Side-chain replacements in a nanobody against a Nitrospinota helix-turn-helix protein

The target is a DNA-binding helix-turn-helix (HTH) domain-containing protein from Nitrospinota, possibly represented here by a single domain.

Target sequence: MRKYRPESKPGDQAIVVSKTDQVLDGDSGVLPDDELRRMEHHNLLKALQQTRWQVAGSGGAAELLGIKPTTLASRIKKMNIKKPS

Starting nanobody (VHH) sequence: QVKLEESGGGLVQAGRSLRLSCAASEHLDDLIMVGWFRQAPGKERESVAVIITGIDTASYADSVKGRFTISRDNAKKTLYLQMNSLKPEDTAVYYCAAMRPDEPDFTSWGQGTQVTVSS

Folding the sequences together gives this model.
Amino acid sequence: MRKYRPESKPGDQAIVVSKTDQVLDGDSGVLPDDELRRMEHHNLLKALQQTRWQVAGSGGAAELLGIKPTTLASRIKKMNIKKPS
Amino acid sequence: QVKLEESGGGLVQAGRSLRLSCAASEHLDDLIMVGWFRQAPGKERESVAVIITGIDTASYADSVKGRFTISRDNAKKTLYLQMNSLKPEDTAVYYCAAMRPDEPDFTSWGQGTQVTVSS
């Protein structure tokens, strides 16, 4: 029926960001906060790595993530993300 | 909240160089971001160069890449902008700006210093 209504709650599966295919254990409901934070941290690192750690500007990680550079800079500091050597 | 005072602006011929300085009331490494912005007459203020202090990297506007270099001396609480190969299009008021921890954006600004590049 609803081929996709906007909504949101439980679905059956598939939202996973880490693996795709869906259907985890059938429980696609509310995730623990700790898991959401780990997913965010991983996603931010991927964006930084893909953009060679350029935060602002065209081609930068903030643009890739769809957030302001100031927001990304705050998250980098809050999560204690460091550029590798 | 951070007091910022720019210096080094002036009139300069195209092709020449100028170095701007910004004295801050706090150590720059204690801030989230520090940077230089500019506003030319009739245009909106735009970012020129910023340092993301947590990962010690800089980002530049496309129009200044390769010509401008941002740097800092944390011990002296001073931010710099080395501007080489200046063009008339670089004419603007240049502002130093800073973003403190727990702020959602840049909230500290200097009064600005005029840079005028003549051809």

The target site combines a helical face, including Thr70, Ala73, Ile76 and Lys77, with loops bearing Trp53, Val55, Ala56, Lys82 and Lys83. Numbering is sequential along each chain and follows no antibody scheme. All structures and outcomes here are computed predictions, untested by experiment. Each mutant is built on and compared with the parent sequence, meaning the best design so far.

1. M33E replaces a CDR1 methionine that rests against target Thr70 and Ala73. The mutant is a far poorer predicted binder, with no reliable placement on the target. Burying a carboxylate against these small, uncharged residues is probably costly.

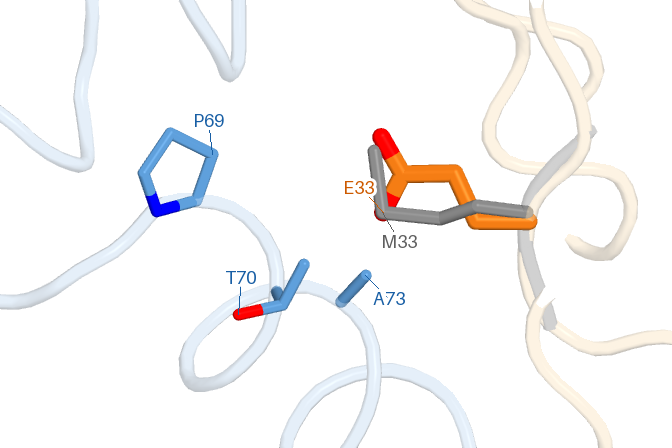
M33E overlaid on the parent's pose near target Pro69, Thr70 and Ala73, with the old side chain gray, the new one orange and target residues blue. These views use one predicted model apiece and draw its polar contacts as dashes; the discussion ignores those that don't recur across predictions.

2. M33A shortens the same methionine, while T57V alters a CDR2 threonine touching target Lys83. The result is a poorer predicted binder. Ala33 makes no stable contact, and Val57 lies against target Trp53 instead. Lost packing on the helix is a plausible cause, although the replacements are not tested separately.

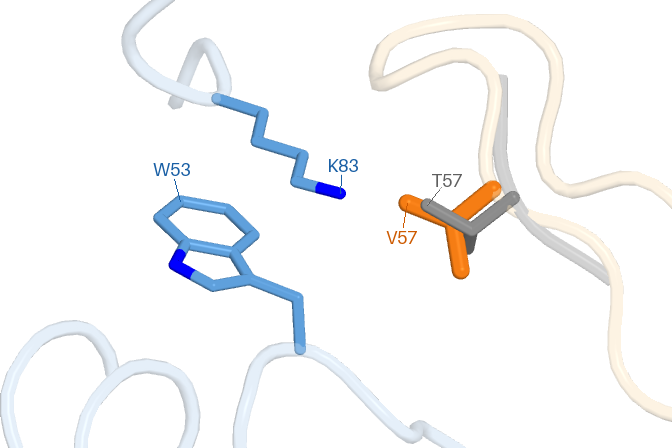
T57V beside target Trp53 and Lys83.

3. I55N and S59R both fall in CDR2, where Ile55 nestles among target Trp53, Ile76 and Lys82, and Ser59 hydrogen-bonds to the backbone of target Ala56. This pair gives a much poorer predicted binder without a dependable pose. Asparagine may be too polar for its surroundings, arginine may fit the loop badly, or both.

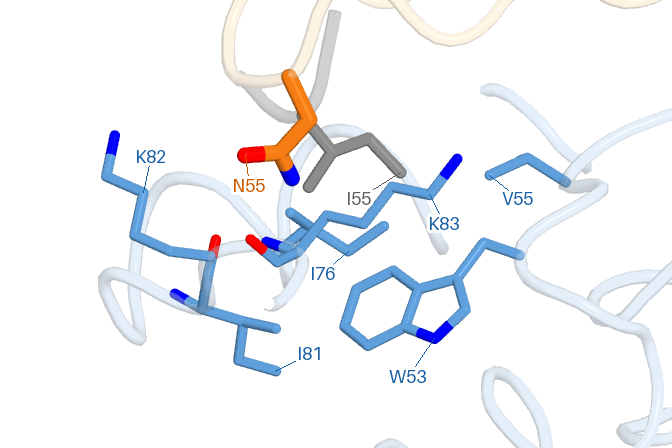
I55N overlaid on the parent's pose, near target Trp53, Ile76 and Lys82.

4. I32F enlarges a CDR1 isoleucine lying on target Ala73 and Lys77, and I55V trims the one contacting target Trp53, Ile76 and Lys82. The mutant is a far poorer predicted binder, and its position is unresolved. Both replacements are nonpolar, which suggests that shape matters at one or both positions.

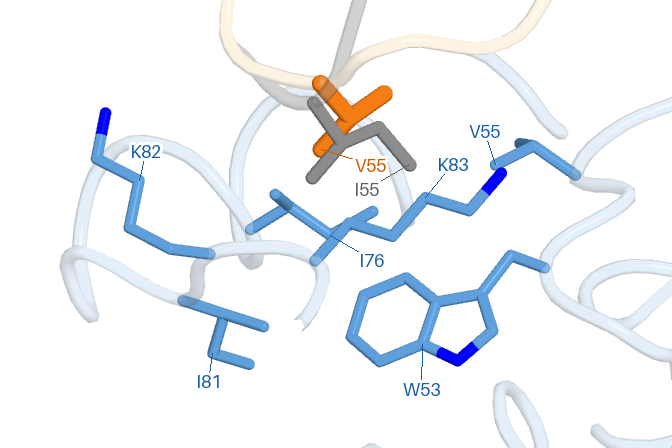
I55V superimposed on the parent's pose, near target Trp53, Ile76 and Lys82.

5. S59L alone replaces the serine bonded to the backbone of target Ala56. It yields a much poorer predicted binder that cannot be placed with confidence. Leucine's side chain cannot make that hydrogen bond and apparently offers no packing to compensate.

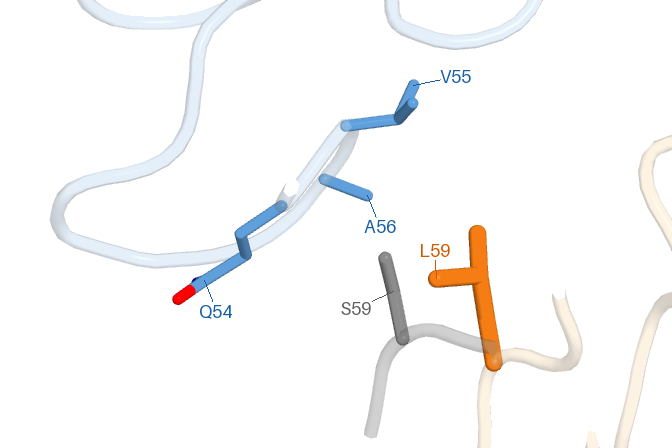
S59L beside target Gln54, Val55 and Ala56.

6. I32L shifts the branch point of the side chain on target Ala73 and Lys77, while S59A removes the hydroxyl directed at target Ala56. The combination is a far poorer predicted binder, with no settled pose. Either altered helix packing or the missing hydrogen bond could be responsible.

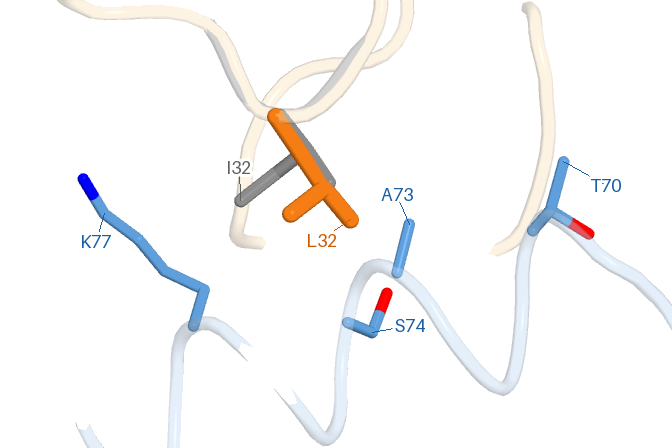
I32L overlaid on the parent's pose, near target Ala73, Ser74 and Lys77.

7. S59W puts an indole ring in place of the serine bonded to target Ala56. This mutant is a better predicted binder and becomes the parent sequence. Trp59 lies against Ala56 without the hydrogen bond, and binder Phe106 loses contact with target Thr70. The broad, flat ring may compensate by covering the loop in a way leucine cannot.

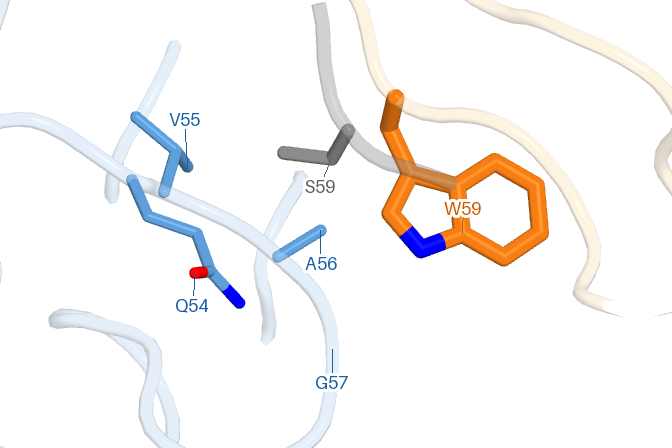
S59W beside target Gln54, Val55, Ala56 and Gly57.

8. M33F replaces the methionine, which now touches target Pro69, Thr70 and Ala73, and W59S reverts the tryptophan on target Ala56. The outcome is a far poorer predicted binder of uncertain placement. Since the starting design docks with Ser59, suspicion falls on Phe33, whose rigid ring may not fit where flexible methionine does.

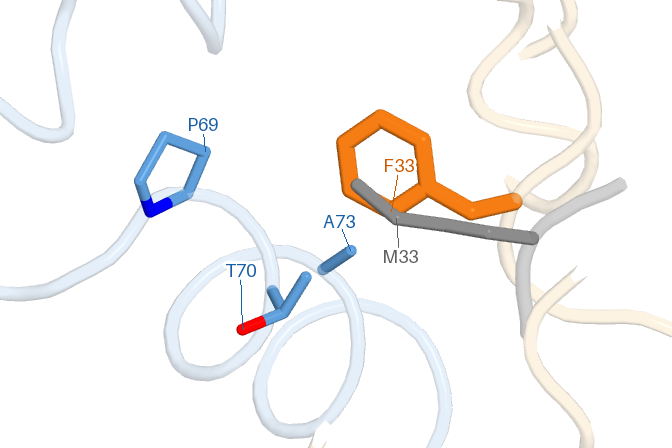
M33F beside target Pro69, Thr70 and Ala73.

9. T53V exchanges hydroxyl for methyl in a CDR2 threonine that hydrogen-bonds to target Lys77. The mutant is a comparable predicted binder, and the parent sequence is retained. Val53 only grazes Lys77, but the backbone of binder Leu31 gains a hydrogen bond to that lysine, perhaps offsetting the loss.

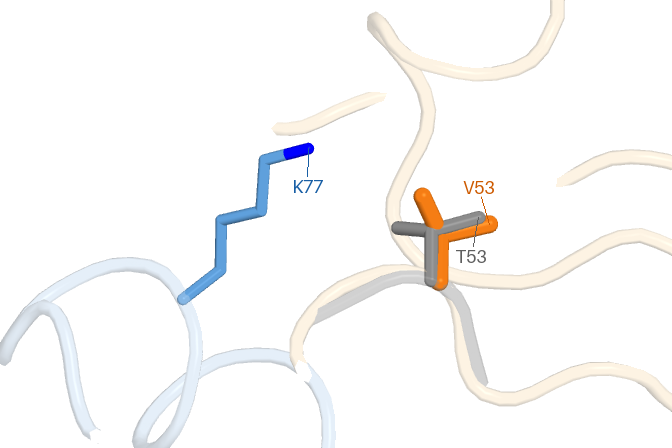
T53V beside target Lys77.

10. T57F enlarges a threonine in marginal contact with target Trp53 and Lys83, and W59E replaces the ring on target Ala56 with an acid. Together they make a much poorer predicted binder lacking a reliable pose. Lost ring packing, a poorly accommodated charge or crowding by Phe57 could each contribute.

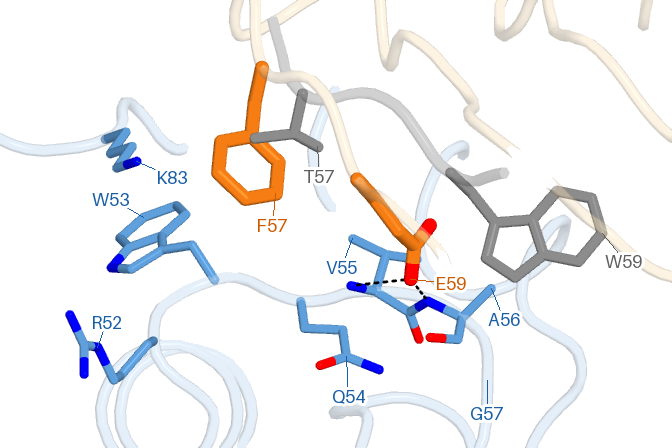
W59E and T57F near target Trp53, Ala56 and Lys83.

11. D29L replaces a CDR1 aspartate whose backbone hydrogen-bonds to target Lys77, and I32L alters the isoleucine now on target Ala73, Ser74 and Lys77. The mutant is a far poorer predicted binder, with no convincing docked arrangement. Leu32 may fit badly, though removing negative charge near Lys77 may also matter.

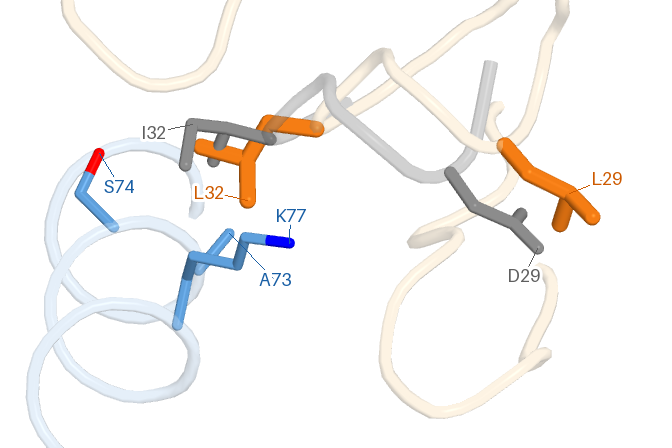
I32L and D29L near target Ala73, Ser74 and Lys77.

12. I52T places a smaller, more polar residue where CDR2 meets target Val55 and Ala73. G54A accompanies it, adding a methyl to a glycine that only brushes target Ile76, Lys77, Ile81 and Lys82. The mutant is a better predicted binder, and both replacements enter the parent sequence. Thr52 keeps the isoleucine's partners and Ala54 presses against Lys77. Binder Phe106 regains target Thr70, while binder Thr53 loses its hydrogen bond to Lys77. The methyl may fill a gap, and threonine may preserve a useful β-branched shape with less bulk, but neither can be credited alone.

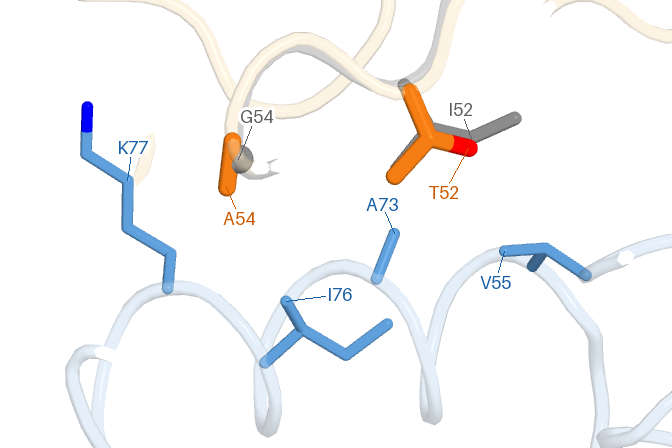
G54A and I52T near target Val55, Ala73, Ile76 and Lys77.

13. I32L changes the residue on target Ala73, Ser74 and Lys77, and T52V removes the hydroxyl from the one on target Val55 and Ala73. A far poorer predicted binder results. Both new side chains lose Ala73 while keeping their other partners. Binder Asp29 also loses its bond to Lys77, and binder Met33 its contact with target Pro69. The fit around Ala73 appears sensitive; every mutant carrying Leu32 has fared badly, though always with a second replacement.

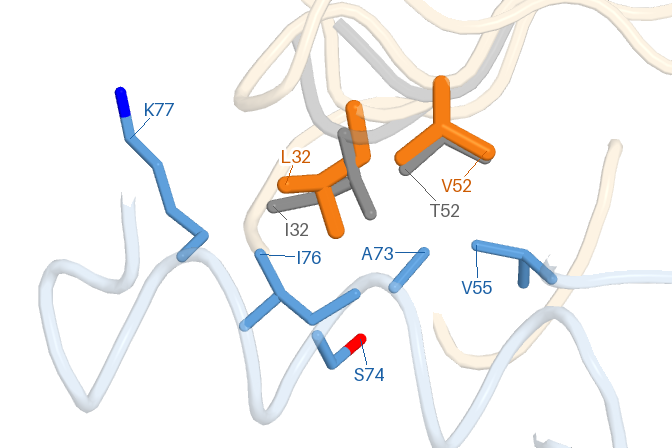
I32L and T52V near target Val55, Ala73, Ser74 and Lys77.

14. W59S returns the tryptophan on target Ala56 to serine, now alongside binder Thr52 and Ala54. The mutant is a better predicted binder and is adopted as the parent sequence. Ser59 touches Ala56 and hydrogen-bonds to the backbone of target Val55 as well as Ala56. Binder Asp105 gains contact with target Thr70, while CDR1 gives up contacts with target Pro69 and Ser74 and the Asp29 bond to Lys77. The altered CDR2 plausibly seats serine more favorably against the loop, reversing the earlier preference for tryptophan.

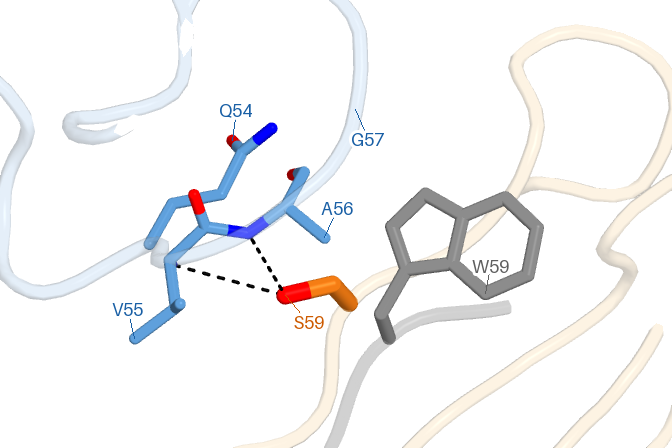
W59S beside target Gln54, Val55, Ala56 and Gly57.

15. S59R substitutes a long, cationic side chain for the serine bonded to target Val55 and Ala56. This is a much poorer predicted binder. Arg59 still touches Ala56 but hydrogen-bonds to target Gln54 instead. In CDR3, Asp105 loses its salt bridge with target Lys68 and its contact with Thr70, although CDR1 recovers the Ser74 contact and the backbone bond to Lys77. Arginine may tilt the nanobody, drawing CDR3 away.

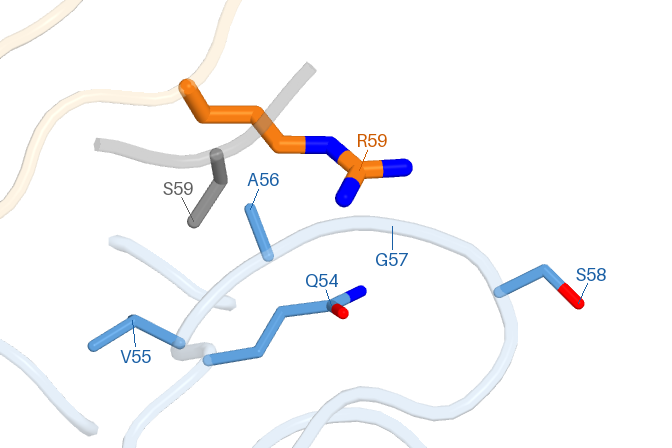
S59R beside target Gln54, Val55, Ala56 and Ser58.

16. I32E introduces an acid where isoleucine meets target Ala73 and Lys77, and E103Q neutralizes a CDR3 glutamate that skims target Ser74. The mutant is a poorer predicted binder. Glu32 hydrogen-bonds to Ser74 and lies against it and Lys77, but leaves Ala73; Gln103 remains peripheral. The polar contact probably fails to repay the lost nonpolar packing, though an effect of E103Q cannot be excluded.

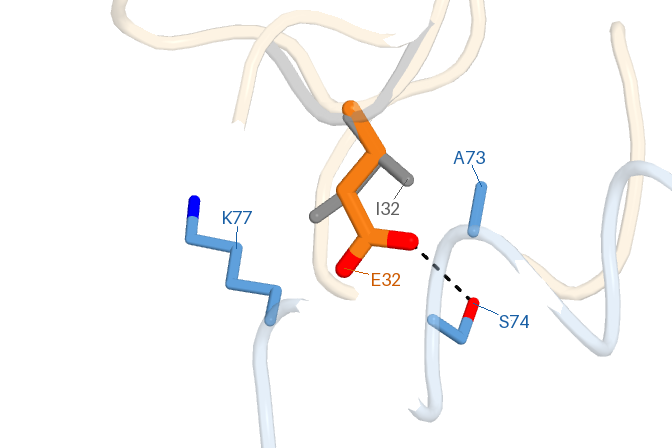
I32E beside target Ala73, Ser74 and Lys77.

The best design is mutant 14, which differs from the start only by I52T and G54A. It is a far better predicted binder than the starting nanobody, and its interface is modelled with confidence.

Final sequence: QVKLEESGGGLVQAGRSLRLSCAASEHLDDLIMVGWFRQAPGKERESVAVITTAIDTASYADSVKGRFTISRDNAKKTLYLQMNSLKPEDTAVYYCAAMRPDEPDFTSWGQGTQVTVSS

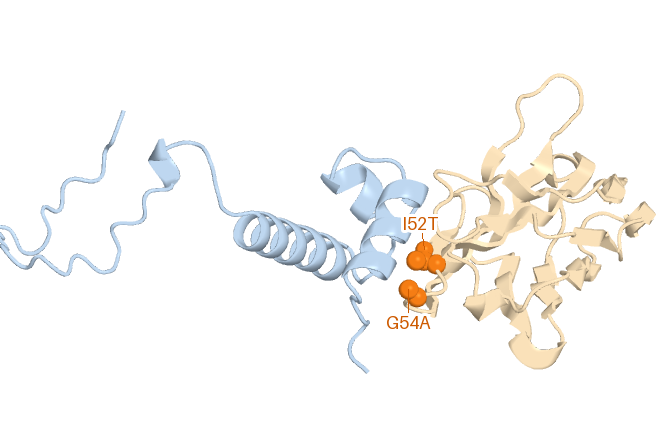
The final complex, with the target pale blue, the binder pale orange and the side chains changed by I52T and G54A as orange spheres.

Against the target helix, the predictions favor closely fitted nonpolar side chains: binder Ile32 on Ala73 and Lys77, Met33 on Thr70 and Ala73, and Met99 and Phe106 on Thr70. Binder Asp105 adds a salt bridge to target Lys68, although positions 99, 105 and 106 are never varied. In CDR2 they favor compact Thr52 and Ala54 as a pair, with hydrophobic Ile55 reaching target Trp53, Ile76, Lys82 and Lys83. Given that pair, position 59 is best served by serine, whose small hydroxyl group meets the backbone of the target loop.

The predictions disfavor glutamate at binder position 33 and leucine or arginine at 59. Less certainly, because the evidence comes from combined replacements, they also disfavor alanine or phenylalanine at 33, a smaller or polar residue at 55, and replacements at 32 or 52 that surrender contact with target Ala73.